Point mutations in a nanobody designed against an Acidobacteriota decarboxylase domain

The target was an oxo-4-hydroxy-4-carboxy-5-ureidoimidazoline decarboxylase domain-containing protein from Acidobacteriota, and the sequence used may represent a single domain of it. The binder was a nanobody (VHH).

Target sequence: MYNSHVTKKRIYNKLAWLNELPREEAIYVFTECSGSQAWAEAMADARPFPMLEQLFTRAEEMANDTDFSQIEKRLAAVLER

Starting nanobody: EVQLVESGGGLVQAGGSLRLSCAASGFNFKYAMVDWYRQAPGKQRVVVASIISSGRTDYSNSVKGRFTISRDNAKNTVYLQMNSLKPEDTAVYYCAAEFVDPDLGLPLYWGQGTQVTVSS

Predicted structure:
Amino acid sequence: MYNSHVTKKRIYNKLAWLNELPREEAIYVFTECSGSQAWAEAMADARPFPMLEQLFTRAEEMANDTDFSQIEKRLAAVLER
Amino acid sequence: EVQLVESGGGLVQAGGSLRLSCAASGFNFKYAMVDWYRQAPGKQRVVVASIISSGRTDYSNSVKGRFTISRDNAKNTVYLQMNSLKPEDTAVYYCAAEFVDPDLGLPLYWGQGTQVTVSS
Repeated sequence: MYNSHVTKKRIYNKLAWLNELPREEAIYVFTECSGSQAWAEAMADARPFPMLEQLFTRAEEMANDTDFSQIEKRLAAVLER
Repeated sequence: EVQLVESGGGLVQAGGSLRLSCAASGFNFKYAMVDWYRQAPGKQRVVVASIISSGRTDYSNSVKGRFTISRDNAKNTVYLQMNSLKPEDTAVYYCAAEFVDPDLGLPLYWGQGTQVTVSS
């Protein structure tokens, strides 16, 4: 089952949710995006992300010159679920 | 054995009120993000309200000011108070929960829905 209608306001509510998760849970979510626990731990420790721009900029900065476009796609999918 | 069970739907006249409940079990409810969706006949399922662990809420423009989402962590339950109901609110209402689980990862679960019918 999947959702085809996601409002901009709901995406920001999802970002707030990611910011407030316990560290261990946030690492699970971020690991789903990249498959890298090192990247996921860095992202979890960089919270809070006040806006989507900061989230995606930090995700790109912490990538090890790997395929950020795939990380970006997976992270966007988490926000839009 | 994750379960979400909606209740409280029914038939109500326009201008009336209903309160929906979503009882959750089998996961750590405290940190879940919970949404109410609705699906009118022949339409796509759409989110109408969302609530996260801190109590922060969000609403679609079509229900803002009329619907209130709330949560009771002691009862593992999310509510949708629907006031000033309109015939356009007629739909099956679903709750959905997204949460982190050590065995399941980041699952999204749906209830089976409860029918709300608003007559004019």

The site was largely helical. Target W17 lay between a basic stretch (K9, R10 and K14, with polar N13 among them) and the acidic E20, while E25, Y28, V29, V78 and R81 formed an adjoining surface. The nanobody's CDR1 and CDR2 loops addressed the first region, and CDR3 reached across to the second. Residues are numbered sequentially along each chain, not by an antibody scheme.

All structures and effects described here came from computation, and none was measured at the bench. Each mutant was compared with the parent sequence, meaning the best design at that point.

1. A32I enlarged a CDR1 alanine that only grazed target W17. The mutant underperformed the parent sequence in silico. Isoleucine remained at the edge of W17, although binder V100 gained contact with that ring. The extra bulk apparently found little to grip, but the contacts did not explain the decline.

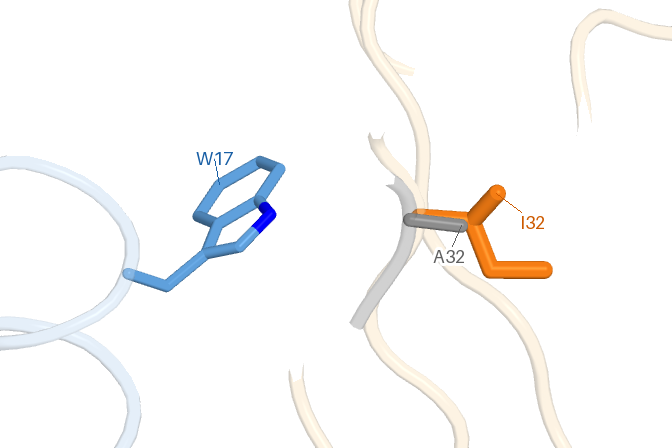
Close-up of A32I beside target W17, with the old side chain in gray, the new one in orange and the target in blue. Only one of the repeated predictions is pictured each time, with dashes for its possible hydrogen bonds; the text counts only contacts that most of the models share.

2. S53F replaced a CDR2 serine that hydrogen-bonded to target E20 through both backbone and side chain. Predicted affinity was far lower, and no reliable complex was obtained. Phenylalanine has no hydroxyl to offer a carboxylate, and its ring probably crowded the loop away from E20.

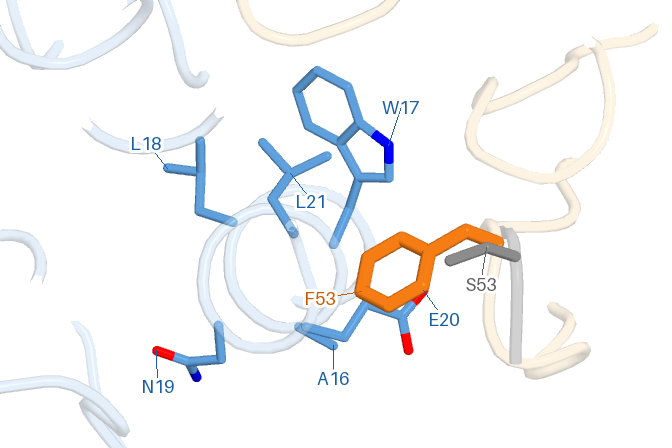
S53F laid onto the parent pose, near target A16, W17, E20 and L21.

3. In CDR1, M33H changed a methionine that lay against target R10, N13, K14 and W17. This mutant underperformed by a wide margin in silico and could not be placed with confidence. A polar imidazole was presumably a poor partner for a surface built from an indole ring and the aliphatic stems of basic residues.

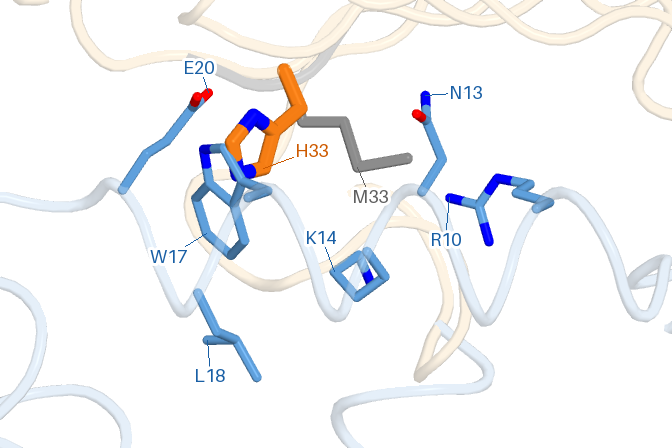
M33H superimposed on the parent pose, among target R10, N13, K14 and W17.

4. R56Y exchanged a CDR2 arginine that hydrogen-bonded to target N13 and rested on N13 and A16. Predicted affinity was lower. Tyrosine merely brushed N13, and binder D58 also lost its contact with that residue. The rigid ring probably could not follow the path by which the flexible arginine reached the amide.

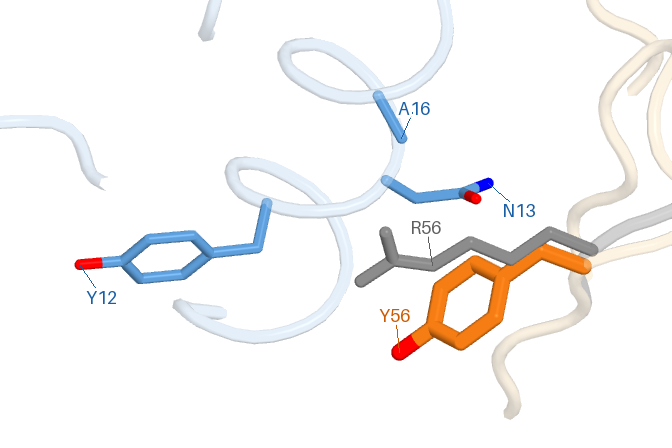
R56Y with target Y12, N13 and A16.

5. V100N put an amide in place of a CDR3 valine that leaned on target E25 and Y28. In silico, the mutant fell far behind the parent sequence, and its binding mode was uncertain. Because the two side chains are similar in size, the likely cost was burying a polar group without a suitable partner.

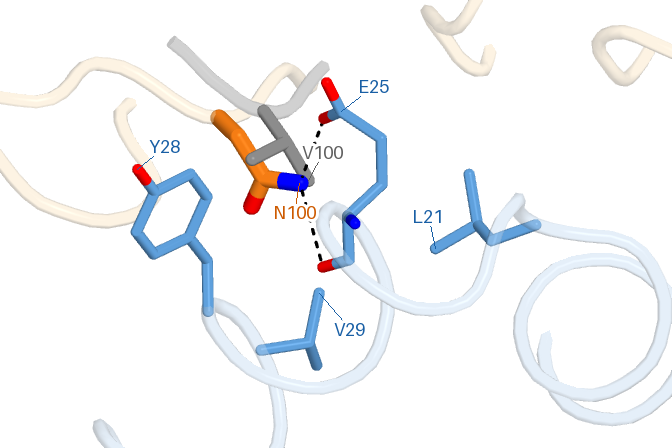
V100N with target L21, E25, Y28 and V29.

6. I52L moved the branch point of a CDR2 side chain that contacted target N13, A16, W17 and E20. The result was lower predicted affinity. Leucine kept all but N13, while binder R56 lost its hydrogen bond to N13 and binder M33 and V47 left target R10. New hydrogen bonds from binder Y37 and Y59 to target R10 and K9 did not compensate. The shape of isoleucine may have helped to seat its neighbors.

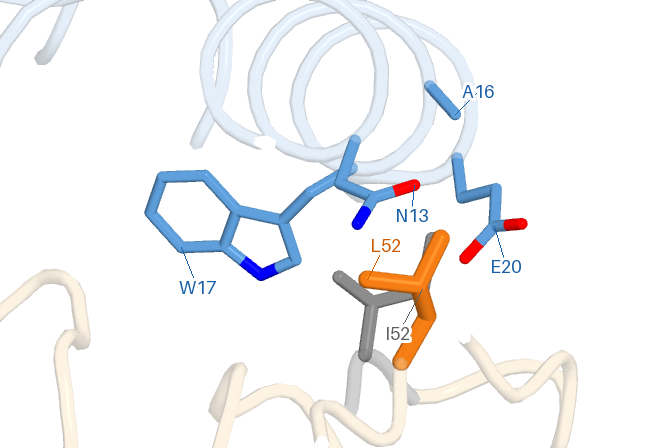
I52L with target N13, A16, W17 and E20.

7. A32L returned to the CDR1 alanine at the margin of target W17. Predicted affinity dropped sharply, and the model gave no trustworthy pose. Taken with A32I, this suggested that the position had little room for a large side chain, perhaps because it helped to shape the loop.

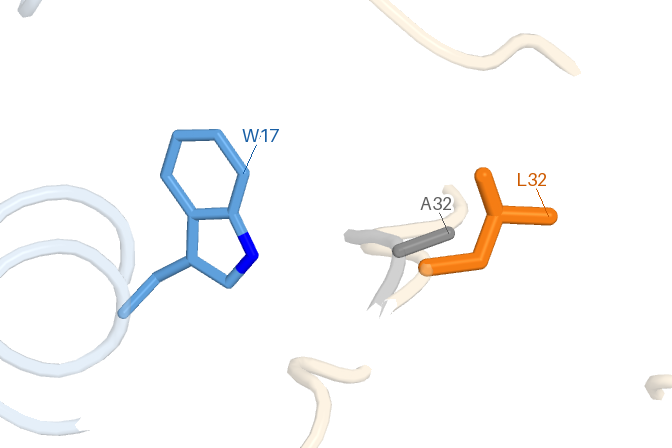
A32L laid onto the parent pose, beside target W17.

8. V100A shortened the CDR3 valine that met target E25 and Y28. The mutant outperformed in silico and became the parent sequence. Alanine retained both contacts, and binder P102 now settled against Y28, although binder M33 and E98 lost their packing with target R10 and W17, respectively. A smaller nonpolar residue probably let the loop approach Y28 more closely.

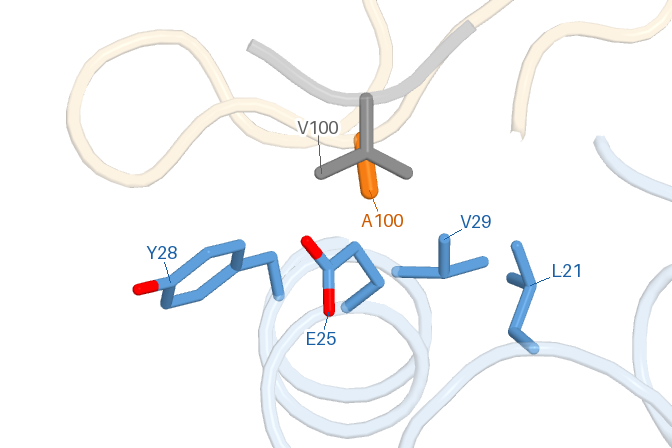
V100A with target L21, E25, Y28 and V29.

9. A100I enlarged that new alanine, still in contact with target E25 and Y28. Predicted affinity was much lower. Isoleucine additionally reached target W17, L21 and V29, but binder S53 lost its hydrogen bonds to target E20, and binder I52 also parted from E20. Bulk under CDR3 seemed to lever CDR2 off its anchor, so that richer local packing came at a cost elsewhere.

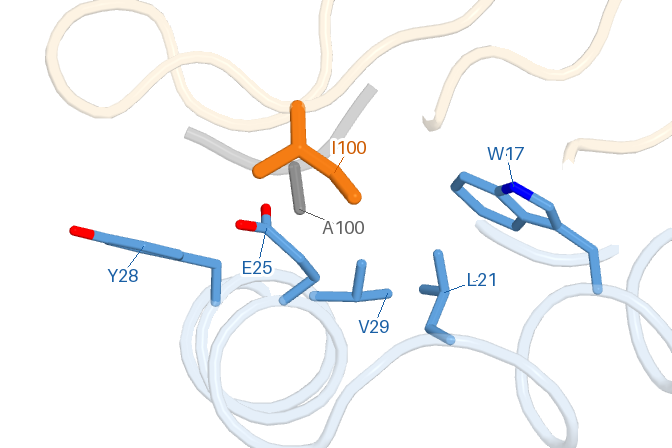
A100I with target W17, L21, E25, Y28 and V29.

10. D101F substituted a ring for a CDR3 aspartate in glancing contact with target Y28. The mutant strongly underperformed in silico, and no dependable pose emerged. So faint a contact did not explain the loss, though the aspartate may have supported the loop's conformation or favored its exposure to solvent.

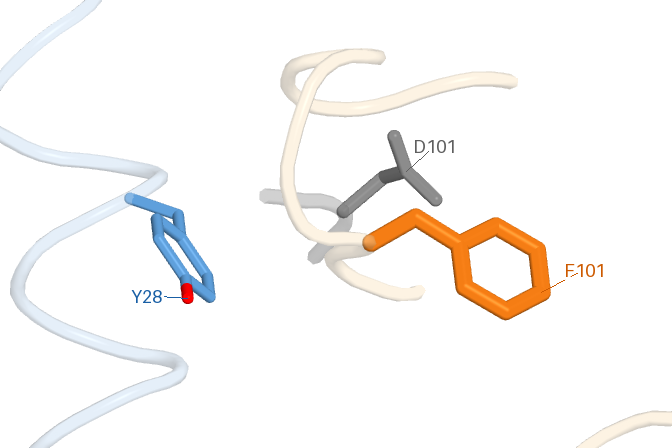
D101F beside target Y28.

11. T57S removed a methyl group from a CDR2 threonine that scarcely reached target N13. Predicted affinity was essentially unchanged, and the parent sequence was retained. Serine made the same marginal contact, suggesting that the methyl contributed little to recognition.

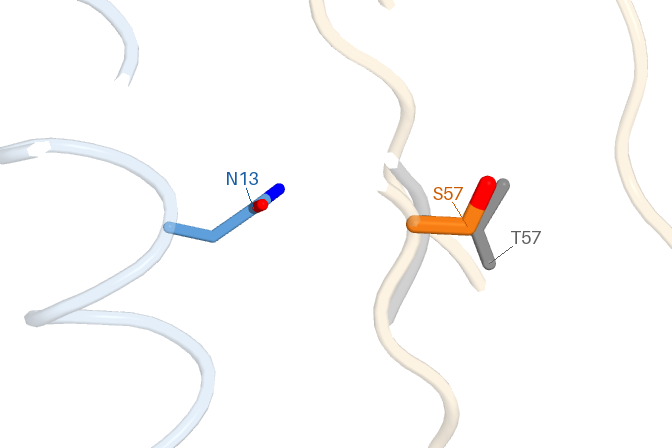
T57S beside target N13.

12. D58Q neutralized and lengthened a CDR2 aspartate lying against target K9 and N13. The mutant performed about level with the parent sequence in silico and was not carried forward. Glutamine touched the same residues. Despite the basic surroundings, a negative charge appeared to be dispensable here.

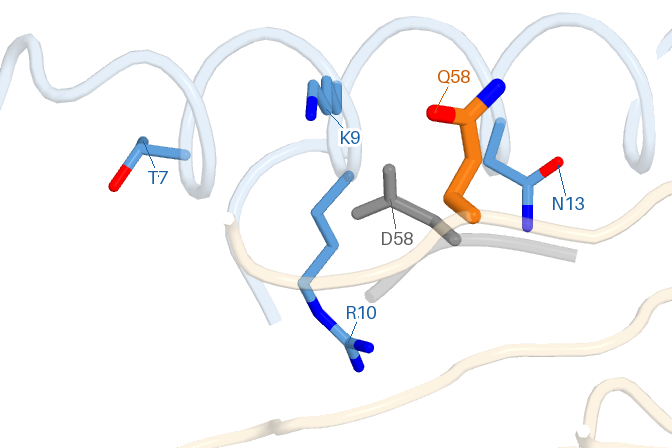
D58Q with target T7, K9, R10 and N13.

13. D35Q made the same substitution in CDR1, where the aspartate formed a salt bridge with target R10. Predicted affinity fell steeply. Glutamine found no lasting contact with the target, and binder S50 shifted its hydrogen bond from R10 to N13. Unlike the charge at position 58, this one was directly paired, which probably explained its importance.

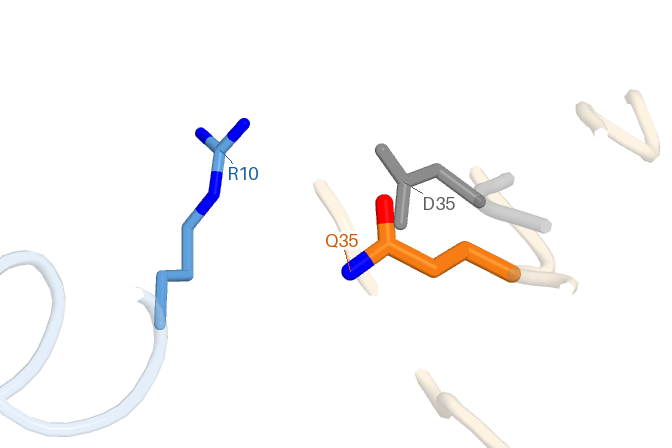
D35Q beside target R10.

14. R56H placed histidine at the CDR2 arginine that bonded to target N13 and lay along N13 and A16. The parent sequence outperformed this mutant in silico. Like tyrosine, histidine only skimmed N13 and lost the hydrogen bond. Both results pointed to a need for the reach and flexibility of arginine.

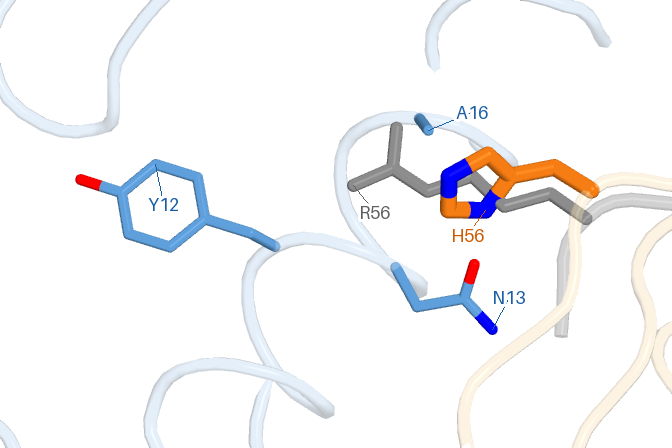
R56H with target Y12, N13 and A16.

15. D58Y introduced a phenol at the CDR2 aspartate that contacted target K9 and N13. Predicted affinity was higher, and the mutation joined V100A in the parent sequence. Tyrosine spread across target V6, K9, R10 and N13 and hydrogen-bonded to the V6 backbone, while binder I52 regained contact with N13. The broad ring probably covered helix surface that aspartate and glutamine had left open.

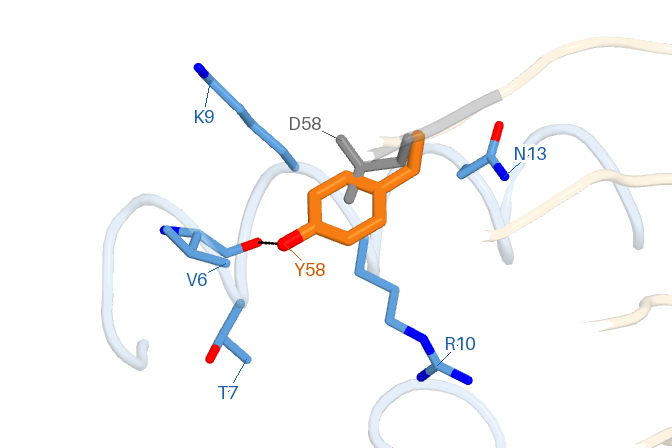
D58Y with target V6, T7, K9, R10 and N13.

16. M33F replaced the CDR1 methionine, which by then rested on target K14 and W17. This mutant outperformed in silico and was adopted as the parent sequence. Phenylalanine kept those contacts and added target R10 and N13, although binder I52 again lost N13. Given the result with histidine, the gain likely depended on a ring that was nonpolar as well as broad.

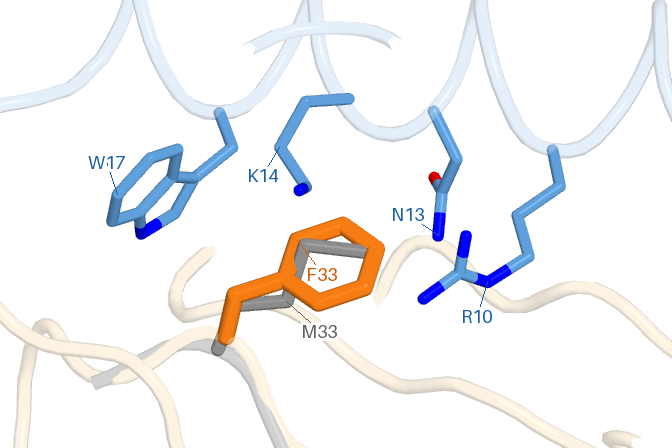
M33F with target R10, N13, K14 and W17.

17. G105L added a side chain to a CDR3 glycine on the fringe of target Y28 and E32. Predicted affinity was far below that of the parent sequence. The nanobody adopted a different pose, with the leucine against target H5, K8 and K9. The original arrangement may have required the small size or backbone freedom of glycine.

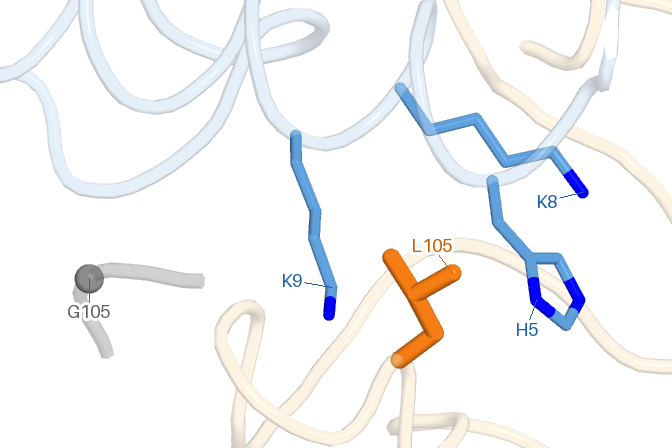
G105L with target H5, K8 and K9, with the parent nanobody laid onto the mutant's pose.

The best design combined M33F, D58Y and V100A. It far outperformed the starting nanobody in silico, and its interface was predicted with confidence.

Final nanobody: EVQLVESGGGLVQAGGSLRLSCAASGFNFKYAFVDWYRQAPGKQRVVVASIISSGRTYYSNSVKGRFTISRDNAKNTVYLQMNSLKPEDTAVYYCAAEFADPDLGLPLYWGQGTQVTVSS

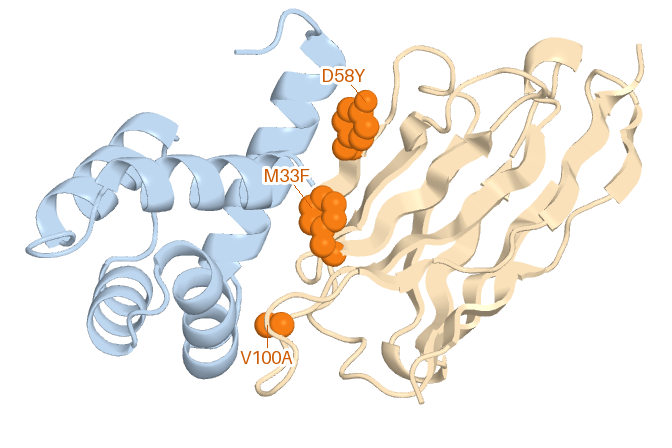
The final complex, with the target in pale blue, the nanobody in pale orange and the side chains changed by M33F, D58Y and V100A as orange spheres.

Along the target helix from V6 to W17, the predictions favored broad aromatic packing: phenylalanine at binder position 33, beside target K14 and W17, and tyrosine at 58, across target V6, K9 and R10. The tyrosine's hydrogen bond did not recur in the final model, so its packing was the more consistent feature. Around these rings, they favored well-placed polar partners, namely aspartate at 35 for target R10, arginine at 56 for target N13 and serine at 53 for target E20, with isoleucine preferred to leucine at 52. Binder Y31 and S54 also hydrogen-bonded to target W17 and E20, respectively, binder E98 paired with target K14 and R81, and binder L106 covered target W17, V29 and V78, but no mutant tested these positions.

Near target E25 and Y28, the predictions favored a close-lying CDR3 with a small nonpolar residue at 100 and the original D101 and G105. They disfavored bulky replacements at binder positions 32, 53, 100, 101 and 105, polar groups at 33 and 100, rings at 56 and loss of the charge at 35. Larger side chains were favored where they extended the packing while leaving the polar anchors in place.